User: The target is a MazG nucleotide pyrophosphohydrolase domain-containing protein from Gammaproteobacteria.

Target sequence: MKLKHGPALSQAQEIQKNVAKVGFDFETVEDAYTKLEEELDEFKQALKNQNSNEIQDEFGDCLFSLVNVGRKLGISSESSLLSTIHKFRSRFAFIEEQAIKQQRTLEDMTLSEMDELWNQAKRQLKSGEKPHAIQHEILEK

Starting binder: NRVAEFFDKYADEYSDENLQAIVDAIAMYEDAYEEYGENAAKYPGDIEFYEEYLSFFGISLDEAMELYEEYLEAAQ

A model of the two together, with the target as the first chain:
């Protein structure tokens, strides 16, 4: 296959779908979730051991297991994370805008001040629940 | 179904997972574009962000928007 590979979450989910076709899969989403819990325990143990390679490896295993839970739920892991990134960028842009209005820089703000603005952004932007319909003006550009 | 036909039509170019990511990214771009109407000067970077993300798949924003339109028509 000569297709360009997608981002890592998309690849993980594609691999999991492909091996599931030959029976390599958990019977239920609950079983997949139990596997995720096992990987989280291993990650916690790696943190206690303070082995940086082990920590990175177990972190990857946690991500892969979480993708698999999402797959069995019919969730696109890539799209789900992108949605969270979109929300983060929008809310942080609100903080940047408020700093400009106050004639401040982000370096002049405390974490507590930025946390309060973050909470204000959540209330004002509420736009995390948006229609996915395409605007006619956008389609005609 | 017609959505399955859409995915099959593009299977030589995109895996199902990648094509789903492309169409969902456009849906999110549309949401951000709608918000830009009040904050346009603030979000030129959001356009560049989505263009850069889509480049992982070898597709331009305009091409991805055409795919998204076709996807929505298939989902009717």
């Amino acid at each position: 296959m000569k297709l360009k590979h997608g981002p890592a979450l998309s690849q993980a989910q594609e691999i999991q779908k492909n091996v599931a076709k030959v029976g390599f899969d958990f019977e239920t989403v609950e079983d997949a979730y139990t596997k995720l819990e096992e990987e989280l325990d291993e990650f916690k143990q790696a943190l206690k051991n303070q082995n940086s390679n082990e920590i990175q490896d177990e972190f990857g295993d946690c991500l892969f297991s979480l993708v698999n839970v999402g797959r069995k739920l019919g969730i696109s892991s890539e799209s789900s994370l992108l949605s969270t990134i979109h929300k983060f960028r929008s809310r942080f842009a609100f903080i940047e805008e408020q700093a400009i209005k106050q004639q401040r820089t982000l370096e002049d703000m405390t974490l507590s001040e930025m946390d309060e603005l973050w909470n204000q952004a959540k209330r004002q932007l509420k736009s995390g629940e948006k229609p996915h319909a395409i605007q006619h003006e956008i389609l005609e550009k | 179904n017609r959505v399955a036909e859409f995915f099959d039509k593009y299977a030589d170019e995109y895996s199902d997972e990648n094509l789903q990511a492309i169409v969902d990214a456009i849906a999110m771009y549309e949401d951000a574009y709608e918000e830009y109407g009040e904050n346009a000067a603030k979000y030129p970077g959001d356009i560049e962000f989505y263009e850069e993300y889509l480049s992982f798949f070898g597709i331009s924003l305009d091409e991805a928007m055409e795919l998204y339109e076709e996807y929505l028509e298939a989902a009717q």

All structures and binding changes here are computed predictions, not observations.

The first trial is Ala4Glu + Phe56Leu in the binder. Ala4 has no steady contact, and Phe56 grazes target Lys4 and His5. Is predicted binding enhanced?

Expert: Yes, it is predicted to be enhanced, making this the best design so far. Glu4 rests against target Lys141, and Leu56 against target Pro7. Either opposite charges or a better hydrophobic fit could be responsible.

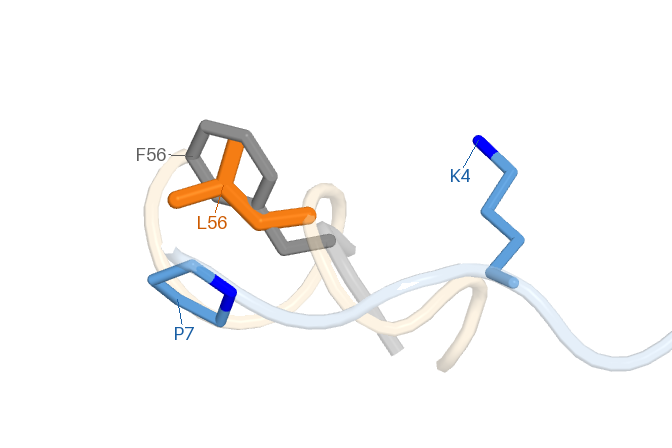
Phe56Leu near target Lys4 and Pro7, with the old side chain gray, the new one orange and target residues blue. Here and below, any dashes link polar atoms that lie close in one sampled model; the description keeps to bonds found in a majority of the models.

User: Glu17 touches target Gln13 and Glu14 and forms a salt bridge with Lys17. Asp24 hydrogen-bonds to target Ser79, and Phe49 lies against target Leu82, Ile85 and Arg89. Does predicted binding rise after Glu17Phe + Asp24Tyr + Phe49Asp?

Expert: No, it falls sharply in the prediction, and no reliable complex emerges. Losing a salt bridge and putting a charge against hydrophobic residues are both plausible causes.

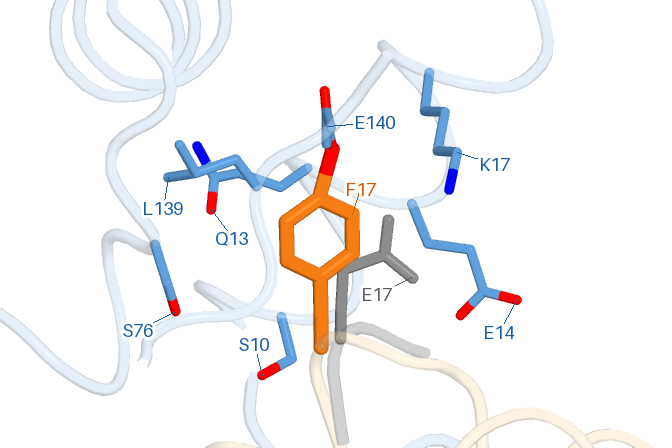
Glu17Phe near target Gln13, Glu14 and Lys17.

User: Asn18 hydrogen-bonds to target Ser10, Ala25 grazes target Leu82, and Leu56 touches target Pro7. Is predicted binding lost with Asn18Gln + Ala25Val + Leu56Met?

Expert: Yes, predicted binding declines steeply. The binder cannot be placed with confidence, so there are no new contacts to explain why.

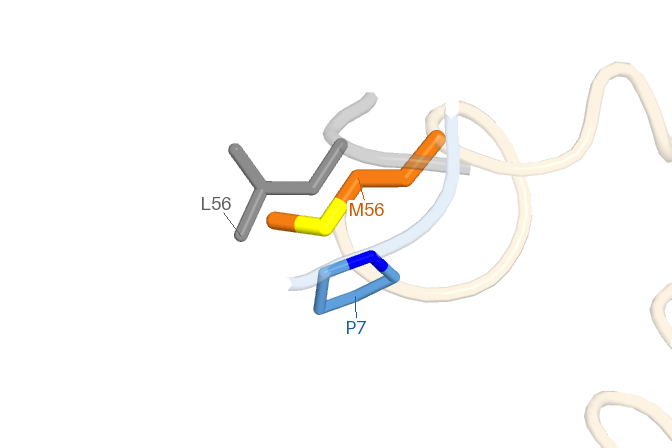
Leu56Met beside target Pro7.

User: Besides Asn18's bond to target Ser10, Glu35 touches target Leu125 and Gly45 skims target Arg89. Does Asn18Val + Glu35Lys + Gly45Gln enhance predicted binding?

Expert: No, it is predicted to be diminished. Lys35 and Gln45 keep much the same contacts, but Val18's side chain cannot hydrogen-bond. That loss may outweigh new bonds elsewhere, to target Lys4 and His86.

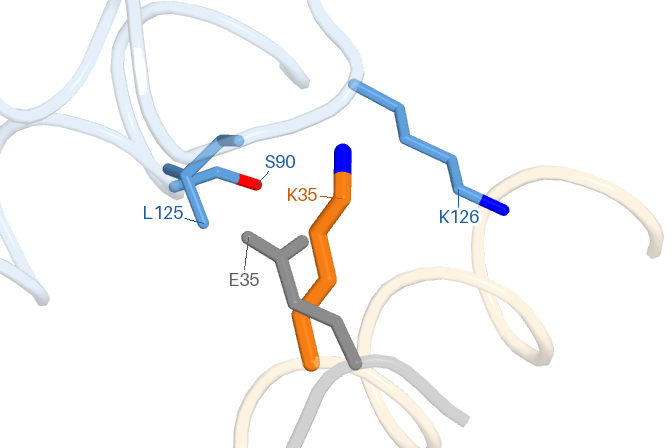
Glu35Lys near target Leu125 and Lys126, with the old binder laid onto the new pose.

User: Met28 sits against target Leu82 and Ser83, while Pro44, in a loop, has no steady contact. Determine whether predicted binding rises after Met28Ile + Pro44Gly.

Expert: Yes, predicted binding rises greatly, and both mutations are carried forward. Ile28 additionally reaches target His86 and Pro131, and Gly44's backbone hydrogen-bonds to target His86 and Arg89. Branched isoleucine may fill the space better, and glycine may let the loop settle closer, but their shares cannot be separated.

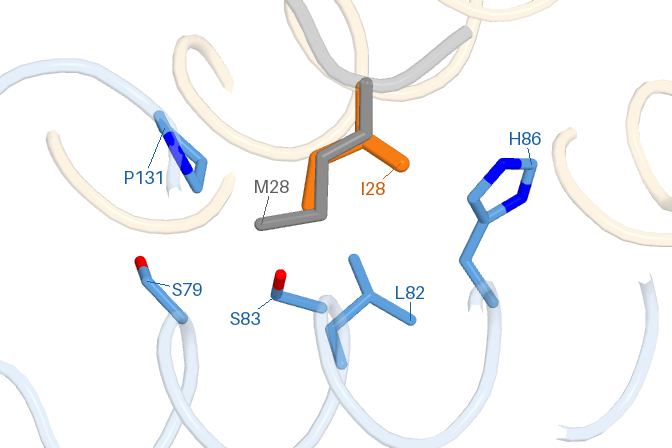
Met28Ile among target Leu82, Ser83, His86 and Pro131.

User: Tyr14 brushes target Leu3 and Lys4, and Asn18 now hydrogen-bonds to that lysine's backbone. Is predicted binding lost with Tyr14Leu + Asn18Glu?

Expert: Yes, a large decline is predicted. Leu14 only grazes target Lys2, and Glu18 bonds to the backbone of target Gly6 instead. Asparagine's short, neutral amide may suit this stretch better, though losing the tyrosine could also matter.

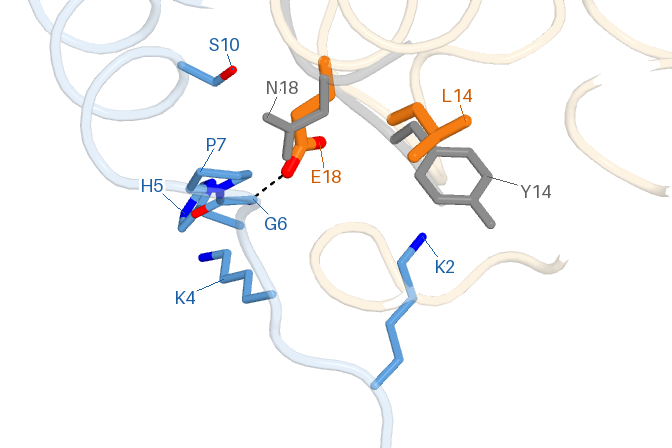
Asn18Glu and Tyr14Leu near target Lys2, Lys4, Gly6 and Ser10.

User: Gln20 lightly touches target Ser79, Ile134 and Gln135, and Leu56 rests on target Pro7. Is predicted binding enhanced by Gln20Asp + Leu56Phe?

Expert: No, it is diminished in the prediction. Asp20 hydrogen-bonds to target Ser76 and Ser79 and touches Leu139, while Phe56 covers target Gly6 and Pro7. These added contacts don't explain the drop.

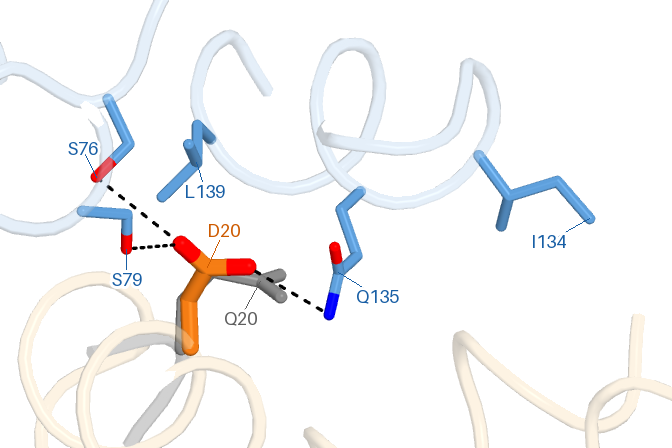
Gln20Asp near target Ser76, Ser79 and Leu139.

User: Ile28 contacts target Leu82, Ser83, His86 and Pro131, and Asp46 forms a salt bridge with target Arg89. Does predicted binding rise after Ile28Val + Asp46Arg?

Expert: No, it is predicted to fall heavily, and the binder shifts. Val28 keeps only target His86, Arg46 has no steady partner, and the hydrogen bonds from Gly44 and Tyr50 disappear. Valine is probably too small, and Arg46 may be repelled by target Arg89.

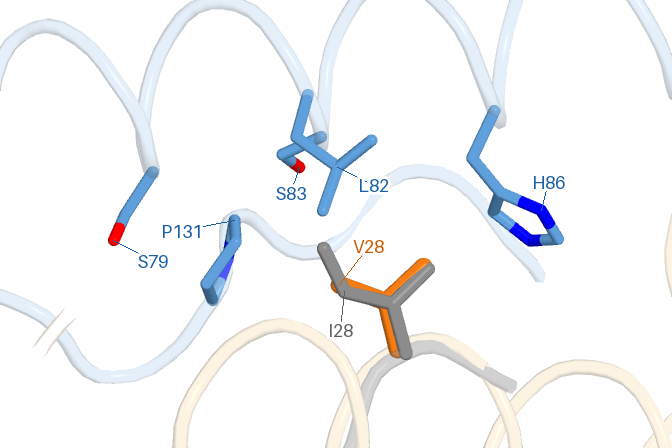
Ile28Val among target Leu82, Ser83, His86 and Pro131.

User: Arg2, Asn39 and Glu66 have no steady contact with the target. Is predicted binding lost with Arg2Lys + Asn39Asp + Glu66Ala?

Expert: No, predicted binding is preserved, probably because the replacements also stay clear of the target. The best design so far stays as it is.

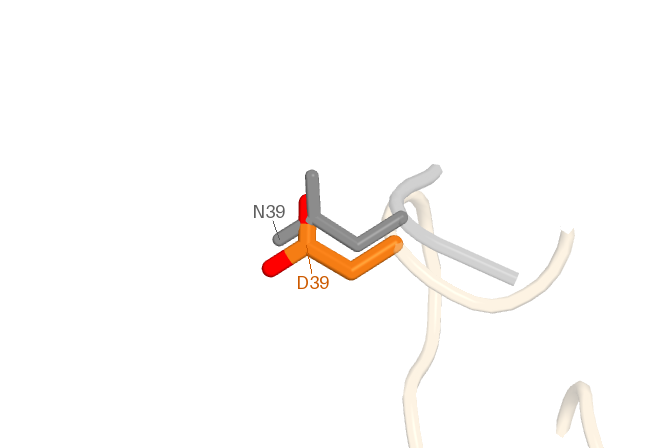
Asn39Asp, with no target residue close enough to be drawn.

User: Tyr50 hydrogen-bonds to target His86, and Phe57 lies on target Gly6 and Pro7. Does Tyr50Phe + Phe57Met enhance predicted binding?

Expert: No, it is predicted to be greatly diminished. Phe50 lacks the bonding hydroxyl, Met57 keeps only target Pro7, and Glu35 and Leu56 lose contacts too. The missing hydroxyl, the missing flat ring at 57, or both may loosen the fit.

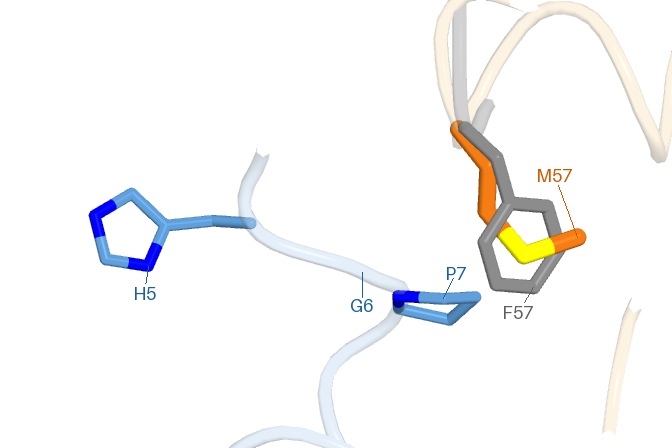
Phe57Met beside target His5, Gly6 and Pro7.

User: Glu13 grazes target Leu3 and Lys4, Asp24 hydrogen-bonds to target Ser79, and Glu66 has no steady partner. Determine whether predicted binding rises after Glu13Lys + Asp24Phe + Glu66Ala.

Expert: Yes, it rises in the prediction, giving a new best design so far. Phe24 spreads across target Ser79, Ser83, Pro131 and Ile134, while Lys13 only skims target Lys4 and Ala66 stays clear. Elsewhere, Ala11 and Ser15 engage target Lys4, and Tyr71 meets target Ile134. The ring's hydrophobic packing is a likely contributor, though it is not tested alone.

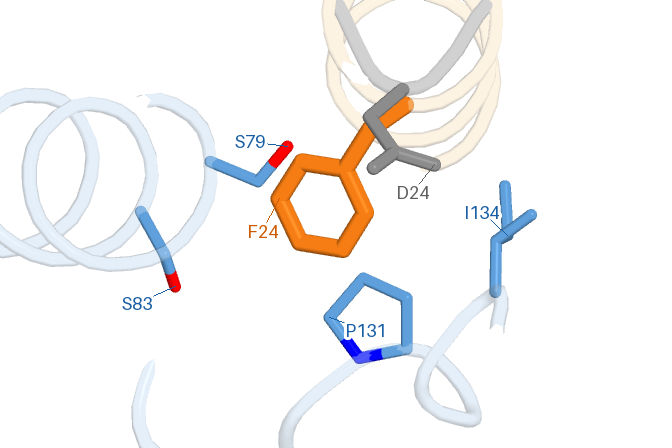
Asp24Phe among target Ser79, Ser83, Pro131 and Ile134.

User: Phe49 rests on target Leu82 and Arg89. Tyr53 also touches that leucine and hydrogen-bonds to target Glu78. Is predicted binding lost with Phe49Arg + Tyr53Phe?

Expert: Yes, predicted binding declines drastically, leaving no trustworthy pose. Arg49 would bring a positive charge near target Arg89, and Phe53 has no hydroxyl for target Glu78, so either could be costly.

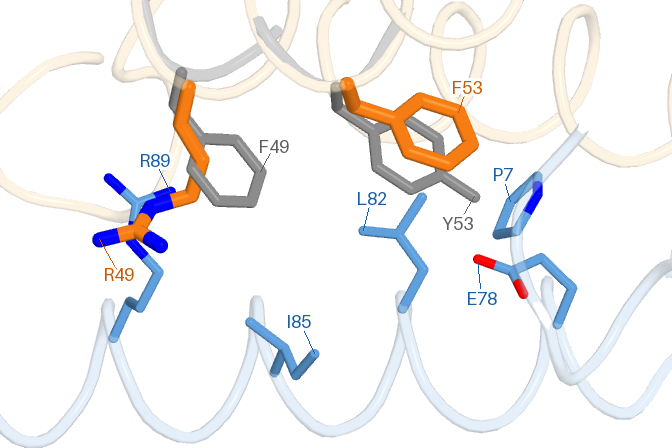
Phe49Arg and Tyr53Phe near target Glu78, Leu82 and Arg89, with the variant laid onto the earlier design's pose.

User: Val3 has no steady contact, and Phe49 spans target Leu82 and Arg89. Is predicted binding enhanced by Val3Ala + Phe49Met?

Expert: No, it is predicted to be much diminished. Met49 keeps target Arg89 but loses Leu82, and Ala11 and Ser15 let go of target Lys4. Hydrophobicity alone seems insufficient at 49, although Ala3, still away from the target, could affect the binder's fold.

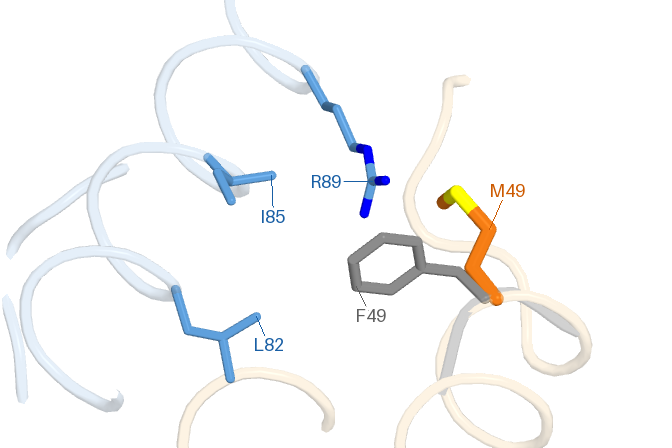
Phe49Met beside target Leu82, Ile85 and Arg89.

User: Asp12 brushes target Lys4, and Asp16 forms a salt bridge with target Lys17. Does predicted binding rise after Asp12Tyr + Asp16Asn?

Expert: No, predicted binding stays about flat, and neither mutation is kept. Tyr12 makes the same faint contact, while Asn16 trades the salt bridge for a hydrogen bond to the backbone of target Ile138. That bond and a new salt bridge from Glu4 to target Lys141 may compensate.

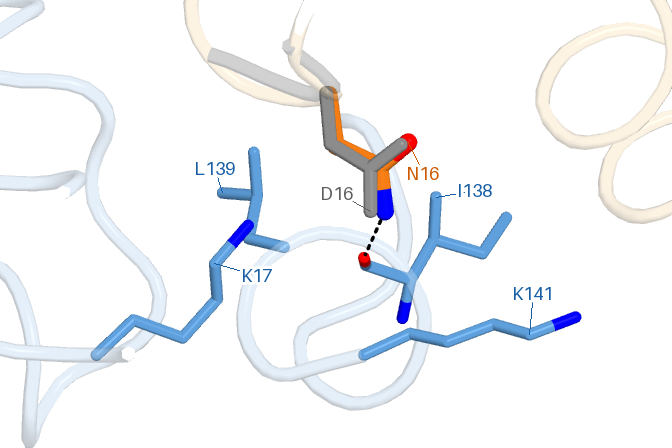
Asp16Asn near target Lys17 and Ile138.

User: Glu35 touches target Lys126 and hydrogen-bonds to its backbone, and Phe49 still covers target Leu82 and Arg89. Is predicted binding lost with Glu35Ala + Phe49Asp?

Expert: Yes, a steep decline is predicted. Ala35 loses contact, and Asp49 gains a salt bridge with target Arg89 but gives up Leu82. Charge pairing apparently cannot make up for what the ring and Glu35 provide.

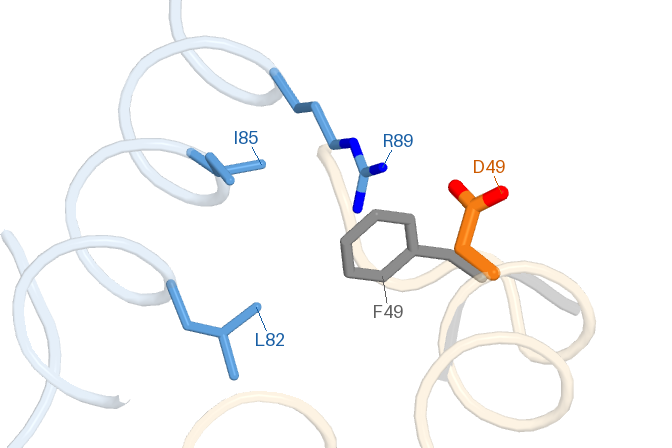
Phe49Asp beside target Leu82, Ile85 and Arg89.

User: Phe7 grazes target Ile138, and Tyr71 touches target Ile134. Glu17 contacts target Gln13, Glu14 and Leu139 and pairs with Lys17. Does Phe7Trp + Glu17Leu + Tyr71Glu enhance predicted binding?

Expert: No, it is severely diminished in the prediction. Trp7 settles against target His136 and Ile138, but Leu17 loses the salt bridge and target Leu139, and Glu71 loses contact altogether. Those losses probably outweigh the gain.

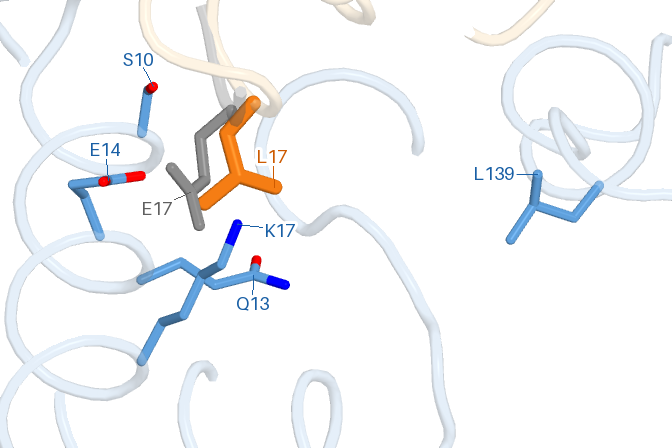
Glu17Leu near target Gln13, Glu14, Lys17 and Leu139.

User: Glu4 touches target Ile138, Phe24 covers target Ser79, Ser83, Pro131 and Ile134, and Tyr68 skims that last residue. Determine whether predicted binding rises after Glu4Ser + Phe24Met + Tyr68Ala.

Expert: No, it is predicted to fall. Ser4 only grazes target Lys141, Ala68 has no steady contact, and Met24 exchanges target Ser83 for His136. Bonds to target Lys4 and His5 also go. Smaller or more flexible side chains may hold this surface less snugly.

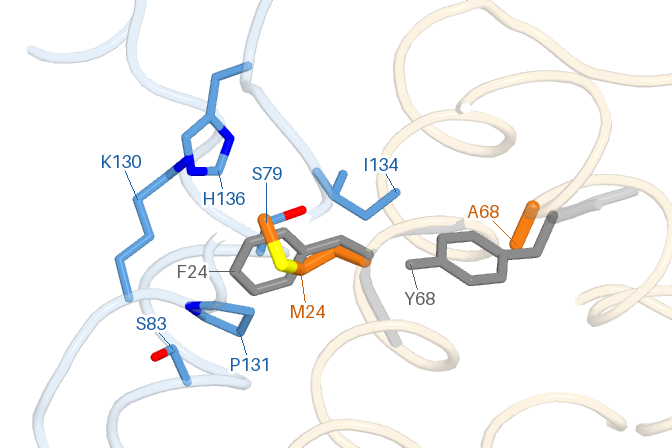
Phe24Met and Tyr68Ala near target Ser83, Pro131, Ile134 and His136.

User: Which design is best overall, and what does this target want?

Expert: The best carries Ala4Glu + Glu13Lys + Asp24Phe + Met28Ile + Pro44Gly + Phe56Leu + Glu66Ala. It is predicted to bind far better than the starting binder, with a confidently modelled interface.

Final binder: NRVEEFFDKYADKYSDENLQAIVFAIAIYEDAYEEYGENAAKYGGDIEFYEEYLSLFGISLDEAMALYEEYLEAAQ

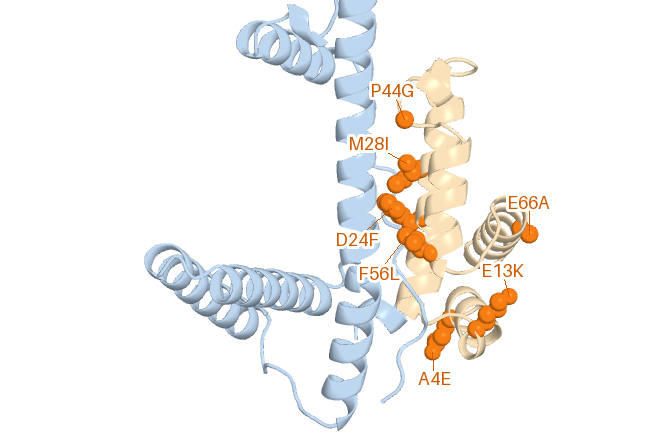
The final complex, with the target pale blue, the binder pale orange and side chains that differ from the start as orange spheres.

Since mutations come in groups, each position's role is an inference. The predictions favor a hydrophobic center: Phe24 against target Pro131 and Ile134, Ile28 against target Leu82 and His86, and Phe49 across target Leu82 and Arg89. Every variant replacing Phe49 fares far worse. Nearby, they favor Phe57 on target Pro7, leucine at 56, and tyrosines at 50 and 53, the latter bonding to target Glu78.

Around that center, they favor acidic Glu17 and Asp46 facing target Lys17 and Arg89, Asn18 bonding to target Ser10 and nearby backbone, and a flexible Gly44 whose backbone reaches target Arg89. Positions 2, 12, 16, 39 and 66 appear tolerant.

The predictions argue against shrinking Ile28, swapping interface rings for methionine, replacing Asn18, making position 17 hydrophobic, or placing any charge at 49 or a positive one at 46.